# Shaping a minibinder against an IS200/IS605 family transposase

The starting design is a 67-residue helical minibinder that sits against an IS200/IS605 family transposase from Chloroflexota. All structures and outcomes described here come from prediction rather than experiment.

Target sequence: MSYWRLFYHIVWATRNREPLIGAEVAADLYQVIAGKATQLGAIVHAVGGIEDHVHVATSVPPKLALSEFIGQLKGSSAHLANHKLALPVTFAWQAEYGVLSFDGKQLARIIAYVQEQKQHHAQGTLIPVLERSASPRSS

Starting design: MEGYSKEELETFARIFKRAASDPKRKQWFEDNGYDVDSLSDDESAKLFIDLAENPPEEAVQFPFPDV

Predicted complex (target, then binder):
């Protein structure tokens, strides 16, 4: 087996940043995301977020296309939200996502950032590049 | 811990202790000779950093869901 050591931070939001991920649903949603990632052969380092977006720190085998991997995480979690969670509206994710690789020496900091999302948003200690889930509009 | 601020180390200790409260992870630590209930904050932060940066090959993954 080839040697690989790859680390990604992935972020995406609800459609129109609707605040649908309340405390009563967050743990179930994160568990489905982590479970699907593991099923696909990835290592999950952290899952977190606030009411309108999620972050995933993960290591993904190079044989997987990242867009397909992320699409399956989004699809599985949206399915759970619409069929198992009692939300007042239909749940949808944005189409886009942000993904960045990072050096393994930063993994502790990235895990901490992902796990403390409520604190960072409340205190204004965000890392802007890790909050970006879409490219600027090109025309 | 070289290159980490005091605030970062306090955060790592908090996150580690939350993760170690999960029964499966706590059992893994106990099976490997750690008494996670007796670790100081500094020891917890050091263990968090060591496992994040140099995970054992058979290590249990540490998904840290926000609860």
């Amino acid at each position: 087996m080839s040697y690989w050591r790859l680390f990604y931070h992935i972020v995406w939001a609800t459609r129109n940043r609707e605040p649908l991920i309340g405390a009563e649903v967050a743990a179930d949603l994160y568990q489905v995301i982590a479970g699907k990632a593991t099923q696909l052969g990835a290592i999950v380092h952290a899952v977190g977020g606030i009411e309108d977006h999620v972050h995933v720190a993960t290591s993904v085998p190079p044989k997987l296309a990242l867009s397909e991997f992320i699409g399956q995480l989004k699809g599985s979690s949206a399915h759970l939200a619409n069929h198992k969670l009692a939300l007042p509206v239909t749940f949808a994710w944005q189409a886009e996502y942000g993904v960045l690789s990072f050096d393994g020496k930063q993994l502790a900091r990235i895990i901490a950032y992902v796990q403390e999302q409520k604190q960072h948003h409340a205190q204004g200690t965000l890392i802007p590049v890790l909050e970006r889930s879409a490219s600027p509009r090109s025309s | 811990m070289e290159g980490y601020s005091k605030e970062e180390l306090e955060t790592f200790a908090r996150i580690f202790k939350r993760a170690a409260s999960d029964p499966k992870r706590k059992q893994w630590f106990e099976d490997n000779g750690y008494d996670v209930d007796s670790l100081s904050d500094d020891e917890s932060a050091k263990l968090f950093i060591d496992l994040a940066e140099n995970p054992p090959e058979e290590a249990v993954q540490f998904p840290f869901p926000d609860v």

Binder helices 1 and 3 rest on a helix near the target's C terminus. The binder's F12, I15, F48 and A52 cover a nonpolar patch formed by target L107, A108, I111 and A112. Salt bridges flank this patch: binder E8 pairs with target R109, and binder R14 and R18 with target E116. In the binder's tail, P65 touches target Y30.

Each round is compared with the parent, the best design up to that point.

## Round 1: I15Y

I15Y ranks far below the starting design. The isoleucine lies against target A112, Q115 and E116, whereas the tyrosine variant cannot be placed reliably. A large aromatic ring is probably too bulky for this spot between helices.

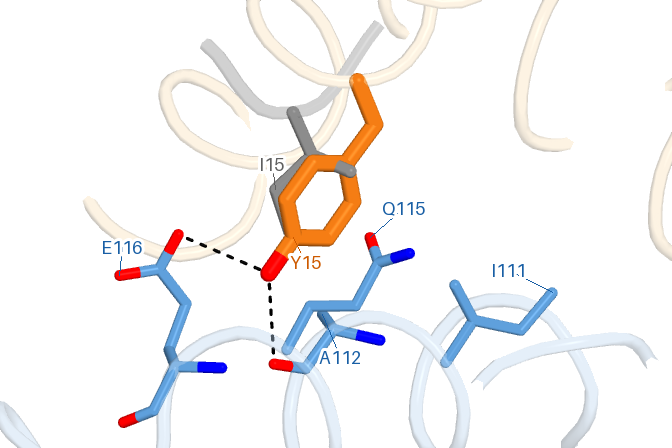
I15Y beside target I111, A112, Q115 and E116, with the old side chain gray, the new one orange and target residues blue. Throughout, dashed lines are the polar contacts of just the one model drawn; the text goes by what most predictions agree on, which may be fewer bonds.

## Round 2: E8K and F12H

Together, E8K and F12H are strongly disfavored by the calculation. In the parent, E8 pairs with target R109, and F12 covers target A108, R109 and A112. The variant has no dependable placement. Either charge repulsion from lysine or a polar histidine on the nonpolar patch could be responsible.

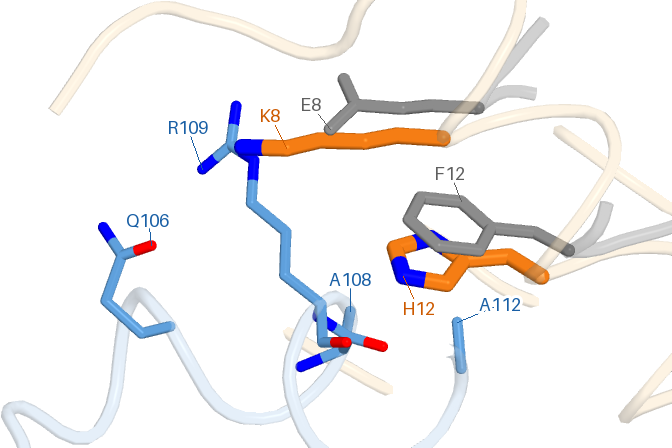
E8K and F12H laid onto the parent's pose, with target Q106, A108, R109 and A112.

## Round 3: F12H and R18Y

F12H with R18Y underperforms in silico by a wide margin. The pair removes the phenyl ring over target A108 and A112 and a charge partner for target E116, and no trustworthy pose emerges. Suspicion falls on F12H, shared with round 2, but neither round tests it alone.

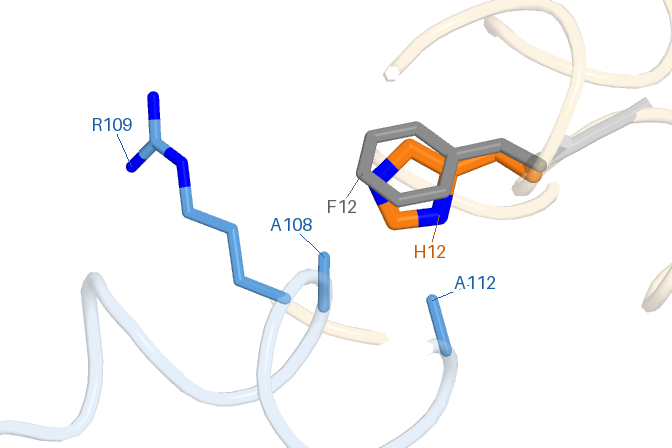
F12H laid onto the parent's pose, with target A108, R109 and A112.

## Round 4: Y4E and F62V

The variant carrying Y4E and F62V ranks lower. The parent's Y4 leans on target R109, while F62 only grazes target H45. Glutamate could in principle pair with the arginine, but the variant's position is too uncertain to tell, and either lost ring may matter.

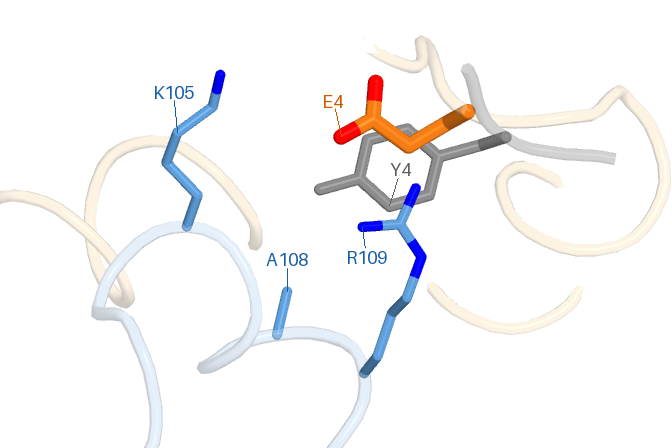
Y4E with target K105, A108 and R109.

## Round 5: I15V and E57L

I15V with E57L outperforms the starting design in silico and becomes the parent. Valine keeps isoleucine's contacts with target A112, Q115 and E116 using less bulk. Neither residue at binder position 57 engages the target consistently. Elsewhere, binder F48 reaches target A112 and binder Q61 hydrogen-bonds to target H45, while A52 and P65 release target L107 and Y30. The gain cannot be assigned to either substitution alone.

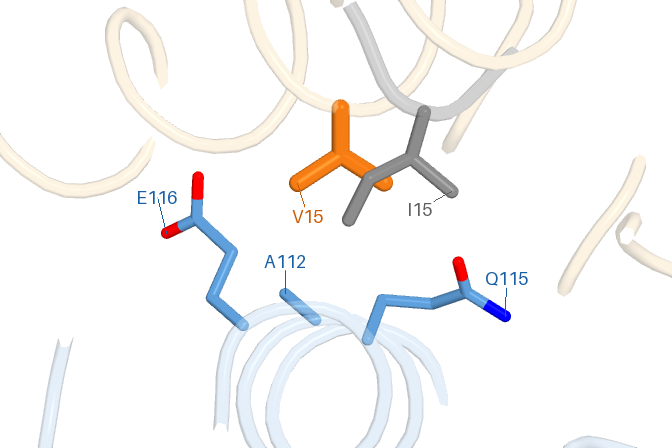
I15V with target A112, Q115 and E116.

## Round 6: Y4H and P55L

The calculation disfavors Y4H combined with P55L. Histidine replaces tyrosine's packing against target R109 with a hydrogen bond, and binder position 55 has no lasting partner before or after. Binder A52 regains target L107, but the new F48 and Q61 contacts disappear, which may outweigh what is added.

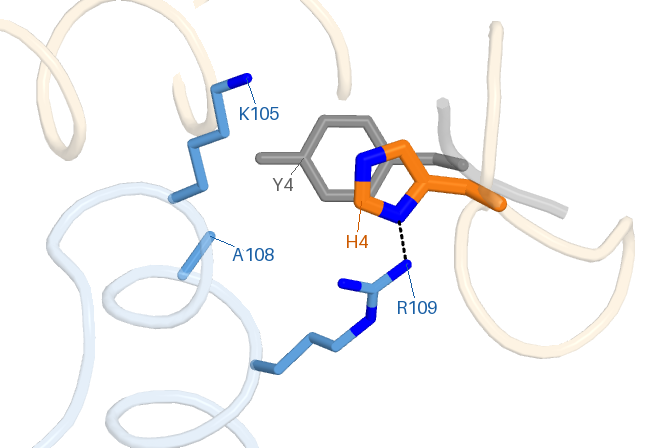
Y4H with target K105, A108 and R109.

## Round 7: E8S and F62I

With E8S and F62I, the design ranks far lower. In this parent, E8 forms a salt bridge with target R109 and F62 rests on target I111. The variant finds no reliable pose. Serine cannot supply the charge and isoleucine lacks the ring's shape, so both plausibly contribute.

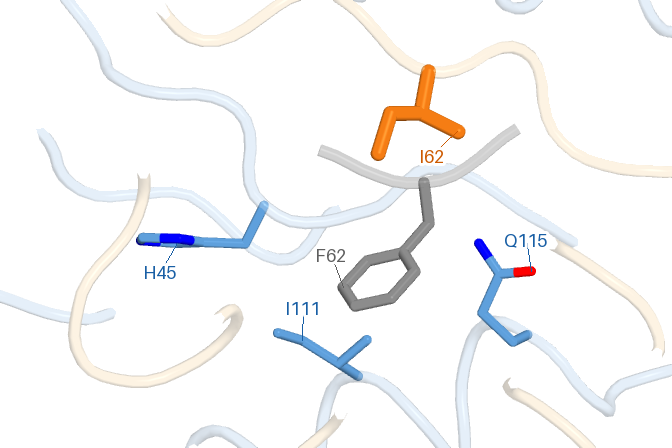
F62I laid onto the parent's pose, with target H45, I111 and Q115.

## Round 8: T11L and R14N

T11L plus R14N underperforms in silico. Leucine makes fuller contact with target A112 than threonine does, but asparagine gives up R14's salt bridge to target E116. The tail also loses contacts with target H45 and Q115. The added nonpolar contact seems too little to compensate.

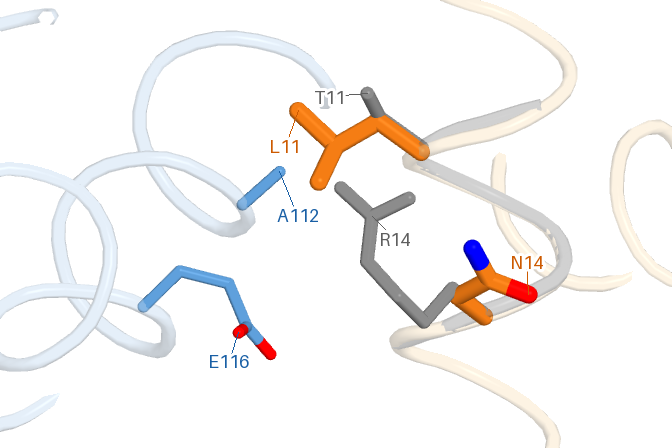
T11L and R14N with target A112 and E116.

## Round 9: F12M and F62N

F12M paired with F62N ranks below the parent. Methionine retains target A108 and R109 but misses A112. N62 exchanges the ring's contact with target I111 for a hydrogen bond to the backbone of target V44. The binder moves, gaining contacts through its helices and losing some through its tail. Thinner coverage of the nonpolar patch is a possible cause.

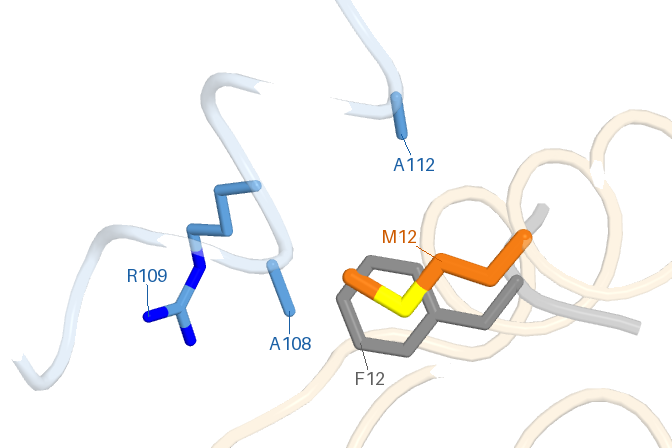
F12M with target A108, R109 and A112.

## Round 10: R14D and F62L

The combination of R14D and F62L is heavily disfavored by the calculation. Aspartate removes the salt bridge to target E116, and L62 meets target H45 instead of I111 as the binder resettles. The drop exceeds that in round 8, which would fit repulsion between two acidic residues, although the accompanying substitutions differ.

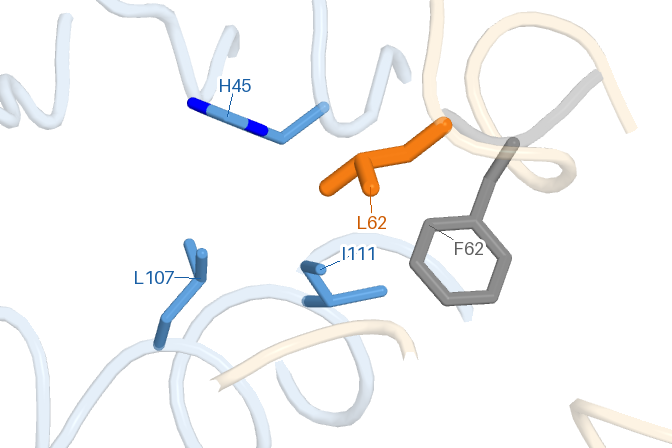
F62L with target H45, L107 and I111, the parent laid onto the new pose.

## Round 11: R18S and V67M

Introducing R18S and V67M lowers the design's rank. The parent's R18 hydrogen-bonds to target Q115 and pairs with target E116. Its V67 nestles among target A26, Y30, I50 and E51, with a backbone hydrogen bond to target K118. Neither replacement holds on to the target, so either loss could explain the result.

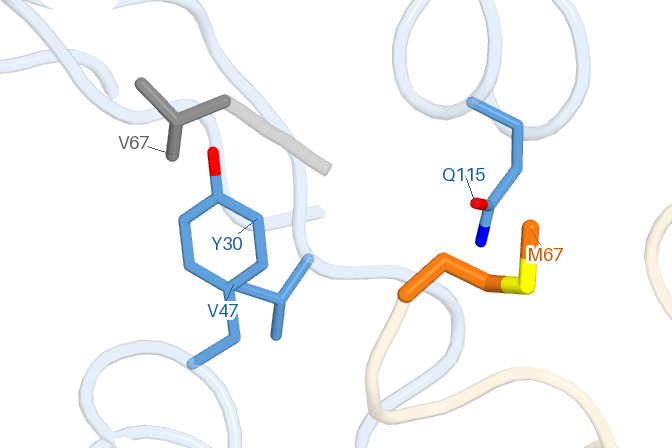
V67M with target Y30, V47 and Q115, the parent laid onto the new pose.

## Round 12: F12L and A52K

F12L together with A52K underperforms in silico. The binder adopts a different pose, with L12 touching target A108, I111 and A112 but no longer R109. Where A52 meets target A108, lysine instead reaches target L107 and I111 and hydrogen-bonds to target H45. Its length may force the rearrangement, and new contacts evidently do not guarantee a higher rank.

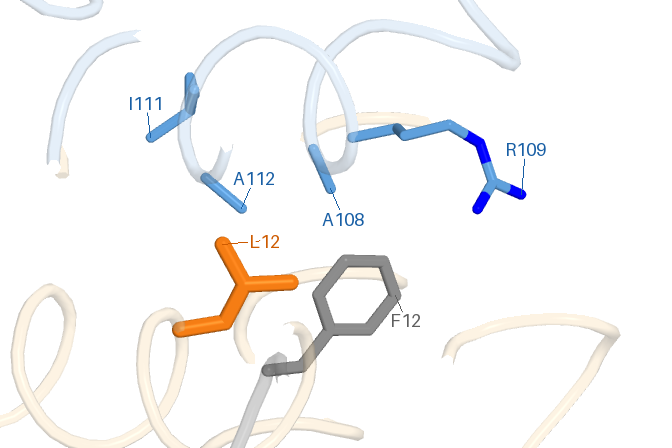
F12L with target A108, R109, I111 and A112.

## Round 13: F62V

On its own, F62V is disfavored by the calculation. Valine loses phenylalanine's contact with target I111, which binder F64 takes up as the pose adjusts. Hydrogen bonds from binder Q61 and P63 to target H45 and Q115 also go. This isolates a cost at position 62 and suggests that the ring helps seat the tail.

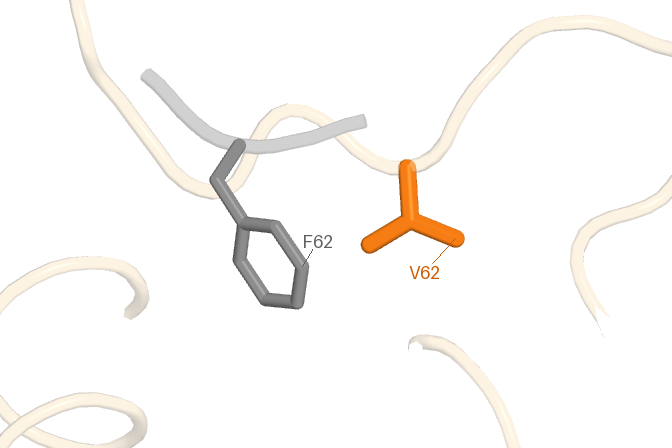
F62V, the parent laid onto the new pose, with no target residue near enough to draw.

## Round 14: P65L

P65L ranks higher and is carried forward. Proline touches target G48 and Q115, whereas leucine lies against target V47 and hydrogen-bonds through its backbone to target Q115.

The tail rearranges: binder P63 meets target V44, and binder F64 touches target A46 and pairs backbone to backbone with target H45. Meanwhile, binder Q61 and F62 release target H45 and I111. Replacing proline frees the backbone and restores an amide hydrogen, which may help the tail follow the target's strand.

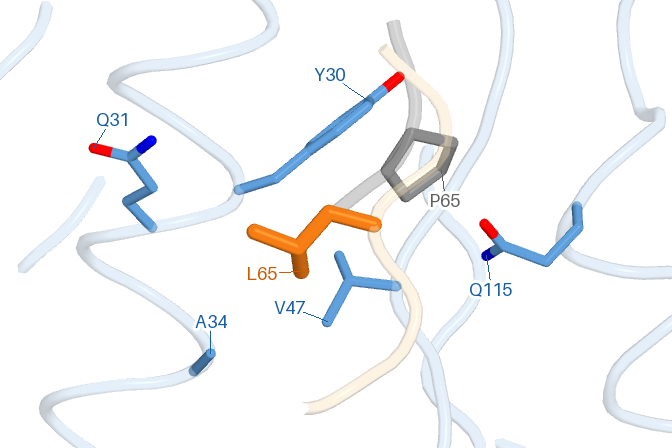
P65L with target Y30, Q31, A34, V47 and Q115, the parent laid onto the new pose.

## Round 15: P55G

The calculation favors P55G, which joins the parent. Proline has no persistent target partner, but the glycine backbone hydrogen-bonds to target R5. In the adjusted pose, binder A52 also bonds to target R5, while binder E53 and L57 meet target K105 and W4. The recent contacts with target V44 and H45 lapse, as does binder R18's bond to the backbone of target Q115. Glycine's flexibility plausibly gives the tail an easier path out of helix 3.

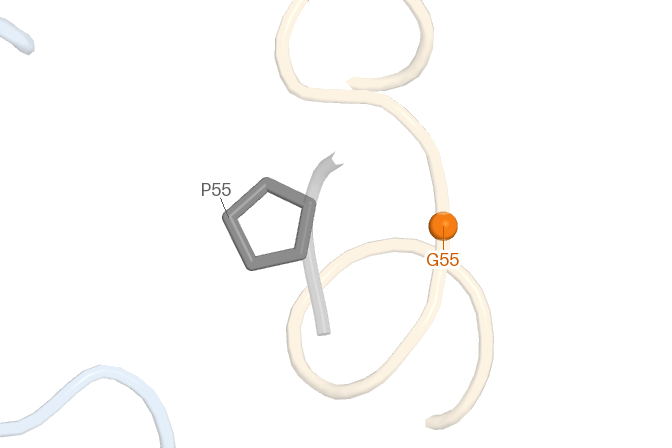
P55G, the parent laid onto the new pose, with no target residue near enough to draw.

## Round 16: T11S and R25K

T11S with R25K outperforms the parent in silico, and both are kept. Threonine only brushes target A112 and E116, whereas serine hydrogen-bonds to that glutamate. Binder position 25, in helix 2, has no regular target contact in either form. The new hydrogen bond is an appealing explanation, though T11S is not tested separately. Round 15's contacts with target R5 and K105 vanish, so they appear dispensable.

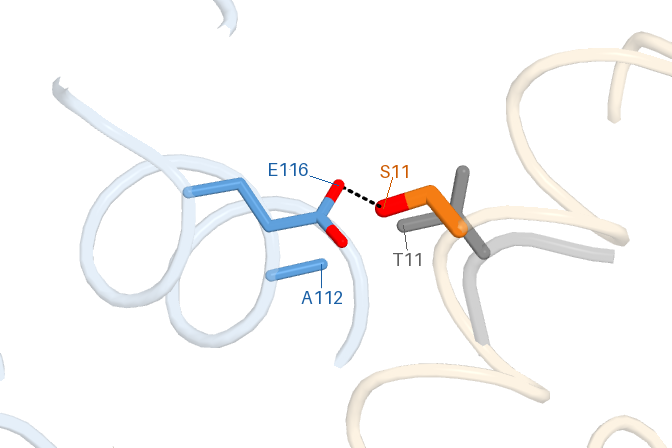
T11S with target A112 and E116.

## Round 17: F62S

F62S ranks lower than the updated parent. Here F62 both pairs its backbone with that of target H45 and covers target I111. Serine hydrogen-bonds to the backbone of target V44 and H45 but leaves I111. As the binder moves, its E58 gains a salt bridge to target R5, while its L57 lifts off target R5, F7 and I43. The polar gains apparently cannot replace the lost packing.

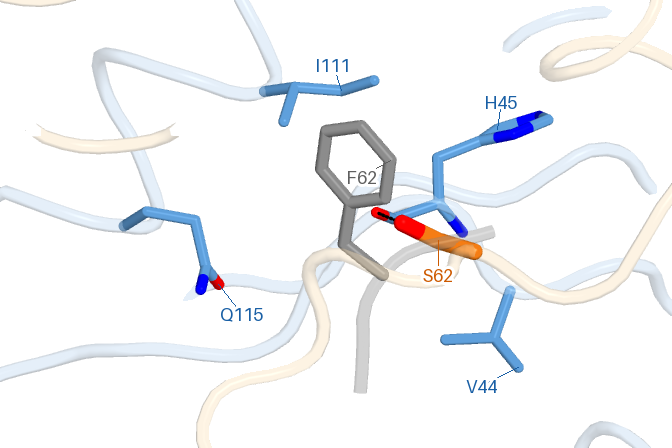
F62S with target V44, H45, I111 and Q115.

## Round 18: V60M

V60M underperforms in silico. Methionine preserves valine's backbone hydrogen bond to target H45 and its contact with target I111, and also reaches target L107. The contacts do not explain the lower rank.

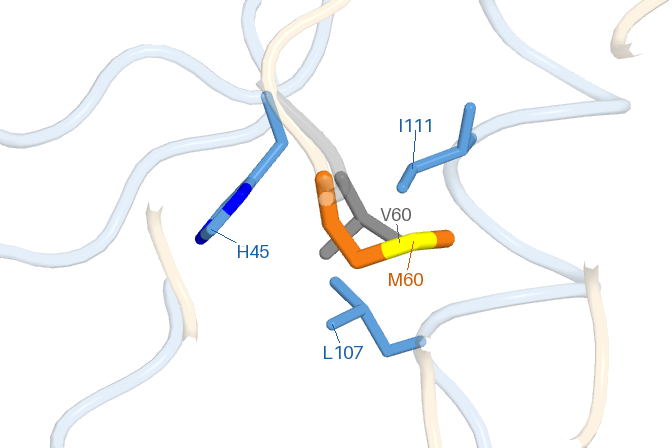
V60M with target H45, L107 and I111.

## The final design: T11S, I15V, R25K, P55G, E57L and P65L

The best design overall comes from round 16. It ranks far above the start, and its interface is predicted with confidence.

Final sequence: MEGYSKEELESFARVFKRAASDPKKKQWFEDNGYDVDSLSDDESAKLFIDLAENGPLEAVQFPFLDV

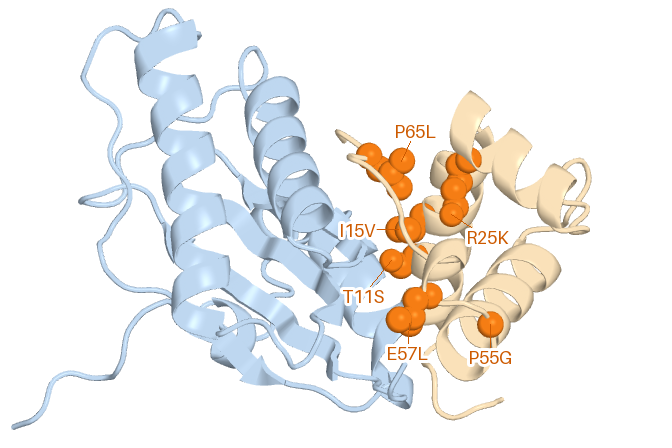
The whole final complex, with the target pale blue, the binder pale orange and side chains that differ from the start as orange spheres.

## What this target wants from a binder

The predictions favor a nonpolar center over target L107, A108, I111 and A112, supplied by binder F12, V15, F48 and A52. Position 15 suits a compact branched side chain, and tyrosine there is strongly disfavored. Every variant replacing F12 ranks lower, though each carries a second substitution.

Around that center, they favor complementary charges: binder E8, alongside Y4, for target R109, and binder R14 and R18, with the S11 hydroxyl, for target E116. Variants that remove or reverse these charges all underperform, again always as paired substitutions.

In the tail, the calculation prefers glycine at 55 and leucine at 65 to proline. Binder V60 and F62 make backbone hydrogen bonds to target H45 while covering target I111. Binder L57 lies across target R5, F7, I43 and H45, and binder F64 meets target Y30 and Q31. Valine or serine at 62 and methionine at 60 are best avoided, since each ranks lower on its own.